Designing a minibinder against a ketosteroid isomerase-like protein

The binder covered a patch of a ketosteroid isomerase-like protein from Pseudomonadota, where strands with exposed nonpolar side chains lie beside several loops and a stretch of helix. It was a 67-residue minibinder that met this surface with two helices. Nothing was measured: all structures and outcomes came from a structure prediction model.

Target sequence: MSITDPEQRVWLTEGGIELDAEQSPWHRRSTPNEEEIAMPALDEAFDEFMKRRESVSLDYINGNSATLIGISTAHDPATFFPPSGDLIEGAVAVNASNEKGAILFREGSTGGFEVLQSWSEGNLGFWTGLQRAKIRMAGQDREVPMSLRVTEVFRREEGEWKLVHRHADILKSSP

Starting binder sequence: SLEDLSPEAREFLEALLESADFELDAVGEDNEEAQEEIIEQSADFAHTQLGVSKEEFRRLLRERRRR

At the start, binder helix 1 lay along target I135 to S147, and helix 2 faced target P82 to D86 and K100 to F105. Each new design was made from, and compared with, the best so far, called the working design. Mutations always refer to the binder, and the target's residues are labelled as such.

1. For Q41H and Q49S, the model expected binding to rise. Both lay in helix 2. Q41 had packed against target I103, whereas the histidine ring lightly touched target K100, I103 and L104. Q49 had rested on target M146, whereas the shorter serine only grazed target P83, M146 and I170. These lighter contacts did not explain the gain, but both mutations entered the working design.

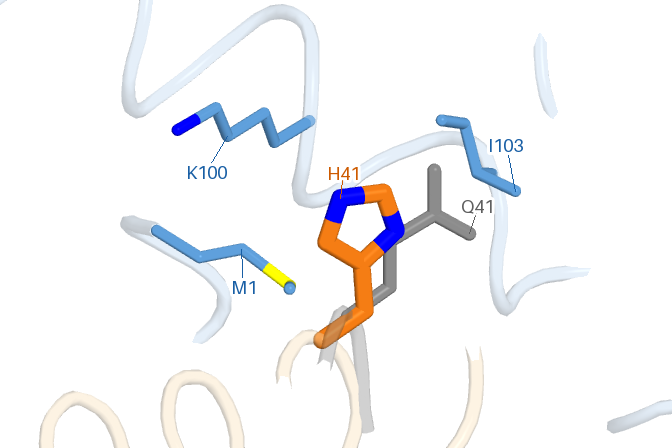
Q41H near target K100 and I103, with the old side chain in gray, the new one in orange and target residues in blue. Each close-up shows one of several predicted models, with close polar atoms joined by dashes; the text goes by what most predictions agree on, which may be fewer bonds.

2. Here is what S6P, F22Y and S42H did to the binder: they raised its predicted affinity. In the loop before helix 1, proline turned a glancing contact with target I170 and K172 into packing. In helix 2, H42 packed against target L104, which serine had hardly reached. Y22, in helix 1, kept the phenylalanine's contacts with target A138 and G139. Fuller packing and a stiffer loop may have helped, though no single mutation could be credited. All three were kept.

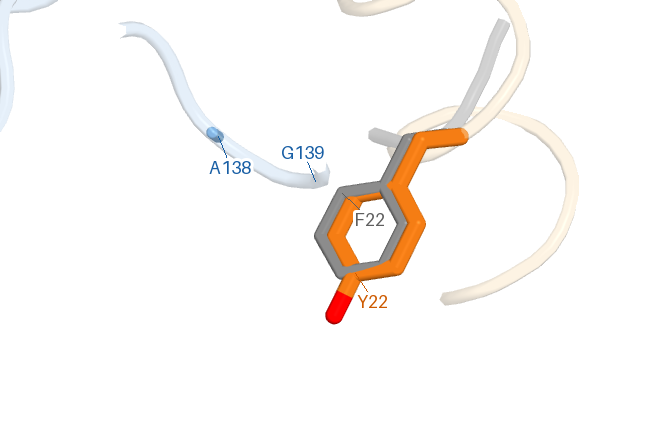
F22Y beside target A138 and G139.

3. Adding E8W, A15F and F45V was predicted to make binding much weaker. In helix 1, E8 had hydrogen-bonded to both the backbone and side chain of target S147. Tryptophan lost those bonds, though it packed more widely and bonded to the backbone of target L171. F15 also spread further than alanine, but lost a backbone hydrogen bond to target Q140. In helix 2, the smaller V45 kept target L104 while releasing target G101 and F105. Added bulk apparently could not replace these interactions, and the design was dropped.

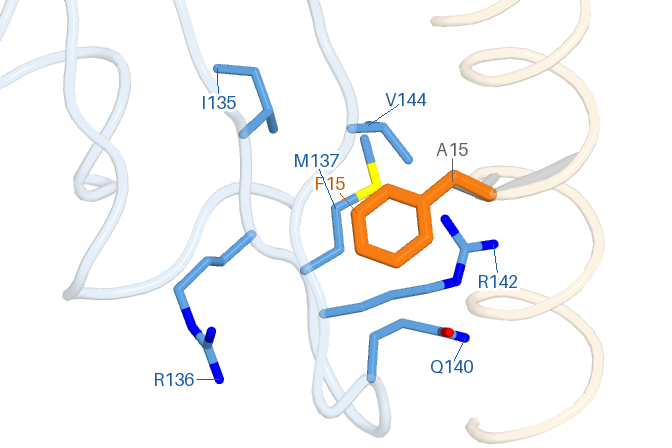
A15F among target M137, Q140, R142 and V144.

4. In predicted binding, E8P, E11A and F12H left the binder far inferior to the working design. All three lay in helix 1. P8 lost the bonds to target S147, and A11 barely reached target V144, where glutamate had packed on target V144 and P145. F12 had sat against target I135, M137, V144 and M146; the smaller, more polar histidine lost target I135 and probably suited this greasy patch less well. None was kept.

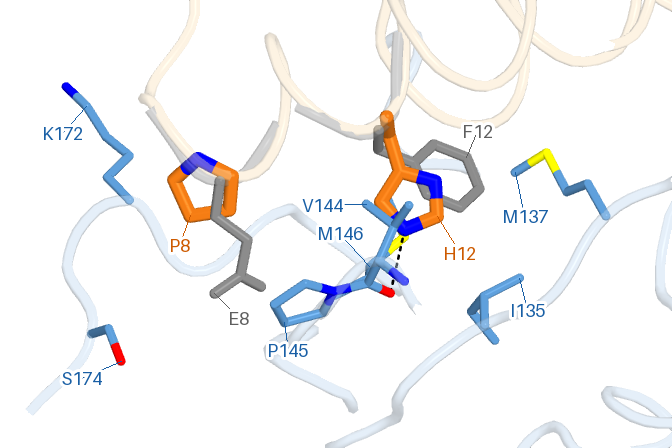
F12H and E8P near target I135, M137, V144, P145 and M146.

5. For E8R and L50Q, the model expected binding to fall sharply. Arginine only brushed target P145 and S174, and its side chain, a hydrogen-bond donor, could not take over the carboxylate's role as an acceptor at target S147. In helix 2, Q50 stayed marginal near target M146 and I170, much as leucine had been. Binder P6 and A9 also came off target I170. The working design stood.

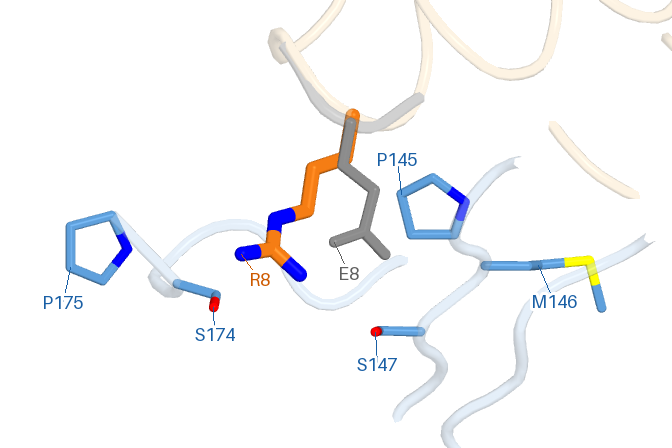
E8R near target P145, M146 and S147.

6. The combination of E11F, Y22Q and H42Y greatly lowered predicted affinity. F11 added target R142 to the glutamate's packing partners. Q22 gave up packing on target A138 but hydrogen-bonded to the backbone of target G139, while Y42 sat on target L104 as histidine had. Elsewhere, binder E23 lost its salt bridge to target R106. The contacts offered no clear cause for so large a drop, and the mutations were discarded.

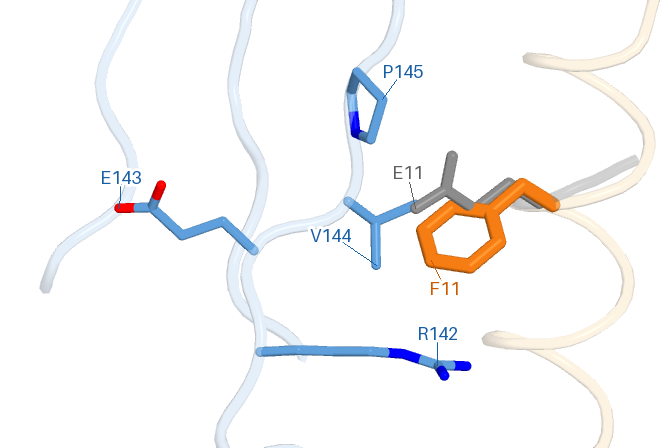
E11F beside target R142, V144 and P145.

7. Adding L5E and E8R was expected to weaken binding greatly. L5, in the opening loop, had grazed target I170, while glutamate found no steady partner. R8 packed on target P145 but again lost the bonds to target S147, and binder P6 and A9 again left target I170. The repetition suggested that E8 helped seat this end of the binder. Neither mutation was retained.

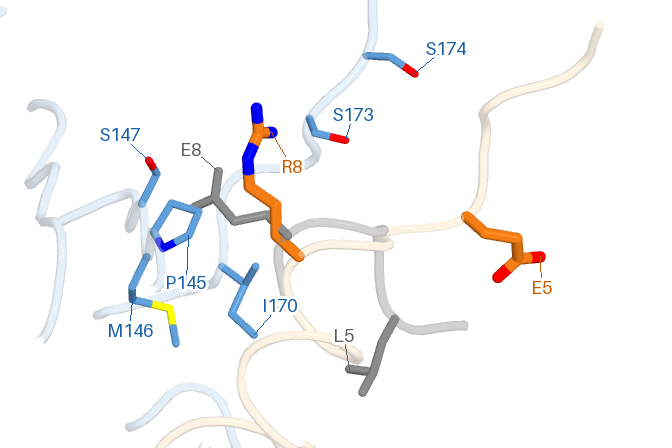
E8R and L5E near target P145, S147 and I170.

8. In predicted binding, L2I, E23F and F45H made the binder superior to the working design. Loop position 2 had no steady target contact before or after. F23, in helix 1, gave up the salt bridge to target R106 but still packed on target A138. H45 kept target G101 and F105 and released target L104. The binder shifted, and its F12 now reached target F105 as well. The gain may have come from this new seating, and all three mutations were carried forward.

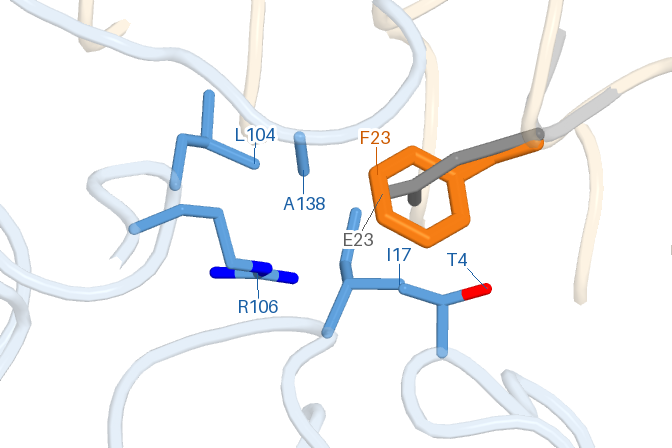
E23F near target R106 and A138, with the old binder laid onto the new pose.

9. For S19P, F23L and V27E, the model expected a steep fall in binding. S19 had packed on target M137 and hydrogen-bonded to the backbone of target A138. Proline, which lacks a hydroxyl and tends to bend helices, packed on target G139 instead. L23 lost target A138, and position 27 remained out of contact. The pose moved, and binder E8 and A15 each lost a hydrogen bond, suggesting that helix 1 had been unsettled. The design was set aside.

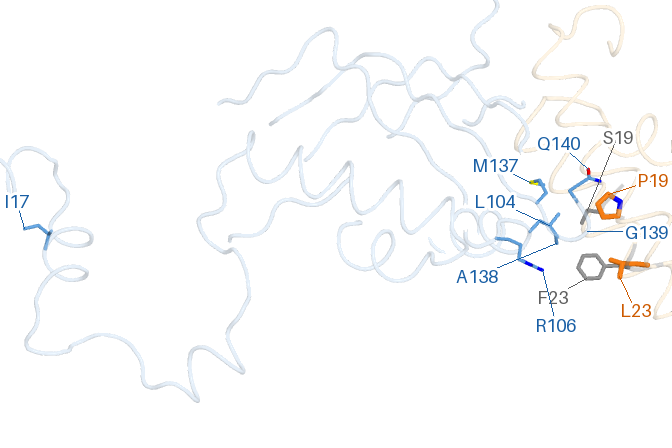
S19P and F23L near target M137, A138 and G139.

10. Together, E18N, E37M and D44N sharply lowered predicted affinity. E18, in helix 1, had formed a salt bridge with target R142. In helix 2, E37 had packed on target L12 and D44 had grazed target K100. The model could not place this variant reliably, so its contacts were unknown. Removing three negative charges, two of them near basic target residues, may have been responsible. None was kept.

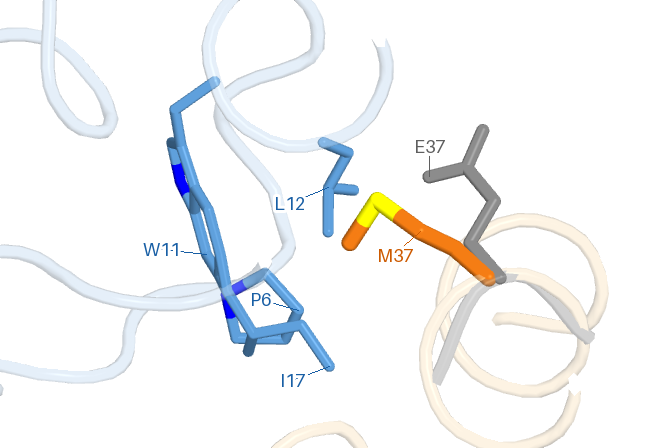
E37M near target W11 and L12, with the variant laid onto the earlier design's pose.

11. Adding E14D, E37K and L50Q was predicted to make binding far weaker. E14, in helix 1, had lightly touched target R142, E37 had rested on target L12, and L50 had brushed target P83 and I170. Again no trustworthy pose emerged. E37 was replaced both here and in design 10, hinting that it mattered, but it never changed alone. The working design stayed.

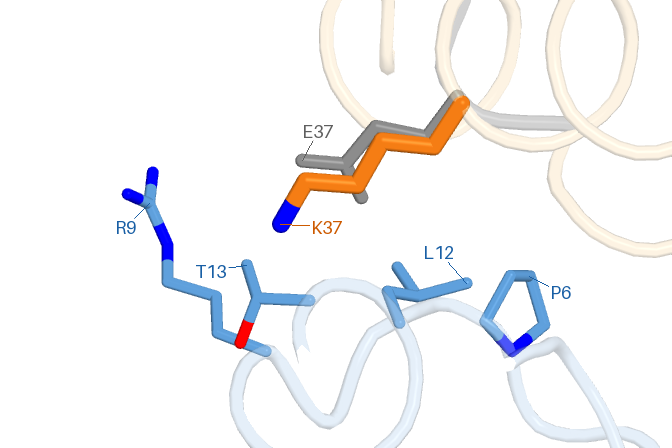
E37K near target R9 and L12, with the variant laid onto the earlier design's pose.

12. With F12Y and D44G, the binder was predicted to be far inferior to the working design. Tyrosine kept target I135, M137, V144 and M146 but lost target F105. Its hydroxyl may have been unwelcome in this nonpolar site, much like the polar histidine earlier. G44 lost the faint contact with target K100, and glycine could also have loosened helix 2. Both were rejected.

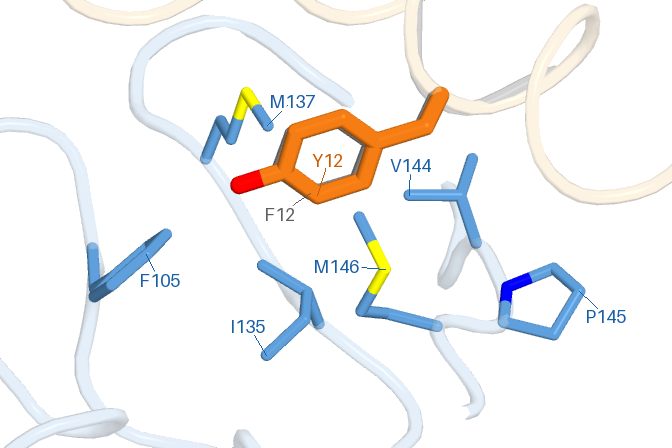
F12Y among target F105, I135, M137, V144 and M146.

13. For P6S, I38A and H45F, the model expected binding to fall. S6 only skimmed target I170, L171 and K172, giving up the proline's packing. Position 38, in helix 2, had no steady target contact either way. F45 regained target L104, and the pose shifted. Restoring these two starting residues fitted a preference for P6 or H45, although I38A might have disturbed the binder's own fold. The working design was unchanged.

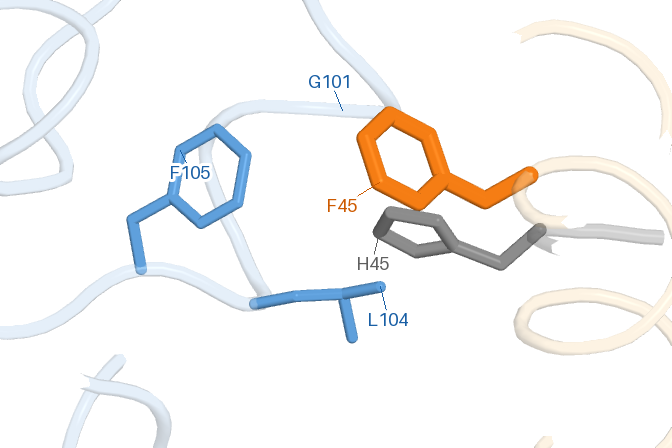
H45F beside target G101, L104 and F105.

14. The set A15F, L16V and E33R cut predicted affinity sharply. This time F15 kept the backbone bond to target Q140 while spreading onto target I135, R136 and R142. Its helix 1 neighbour V16 barely reached target M137, where leucine had packed, and R33 in helix 2 newly grazed target V10 and E14. Binder E11 left target P145 and binder F12 left target F105, so the large ring may have displaced nearby residues. None was adopted.

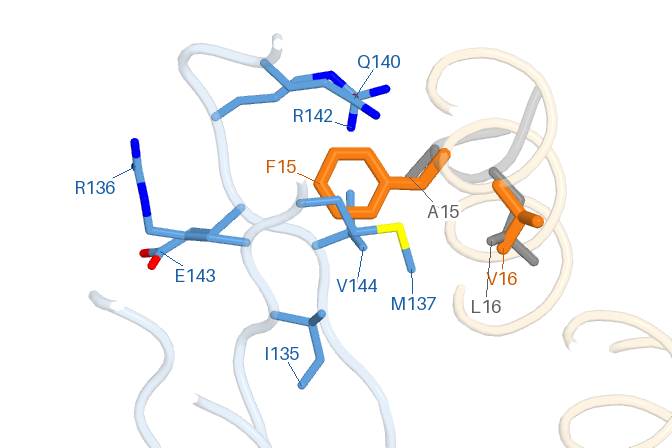
A15F and L16V near target I135, M137, Q140 and V144.

15. Adding P6D and E14R was expected to make binding much weaker. Aspartate kept target K172 and gained hydrogen bonds to target S173, but lost target I170, as did binder A9. R14 grazed target R142 as glutamate had, now bringing like charges together. Repulsion or lost nonpolar packing may have outweighed the new bonds, and both mutations were dropped.

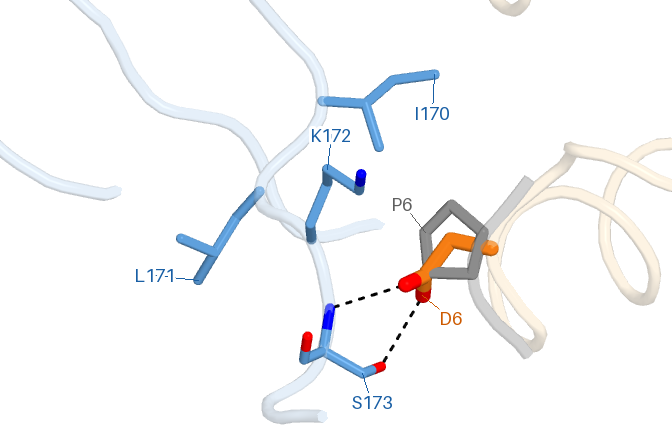
P6D near target I170, K172 and S173.

Design 8 was the best overall, with a confidently modelled interface and far better predicted binding than the start. It carried L2I, S6P, F22Y, E23F, Q41H, S42H, F45H and Q49S.

Final binder sequence: SIEDLPPEAREFLEALLESADYFLDAVGEDNEEAQEEIIEHHADHAHTSLGVSKEEFRRLLRERRRR

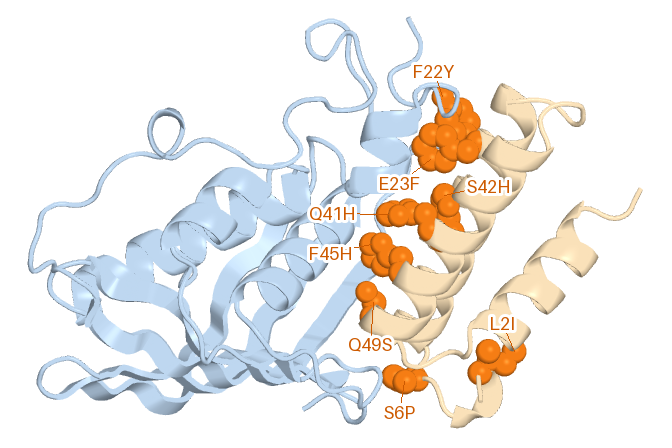
The final complex, with the target in pale blue, the binder in pale orange and side chains that differ from the start as orange spheres.

Because mutations came in groups, the preferences at single positions remained inferences. Along helix 1, the predictions favored E8 to accept hydrogen bonds from target S147, and a nonpolar phenylalanine at 12 against target F105, I135, M137, V144 and M146. They favored a small A15 beside leucine at 16, an acidic E18 facing target R142, a hydroxyl at 19 for the backbone of target A138, and aromatic rings at 22 and 23 over target G139 and A138. In the preceding loop, they favored proline at 6 against target I170.

Along helix 2, the predictions favored histidines at 41, 42 and 45 over target K100 to F105, with E37 retained near target L12. Binder H47 and T48, never varied, hydrogen-bonded to target D86 and S84. The changes to avoid, on these predictions, were replacing E8, adding polarity at 12 or bulk at 15, putting proline within helix 1, and removing acidic residues near target R142 and K100.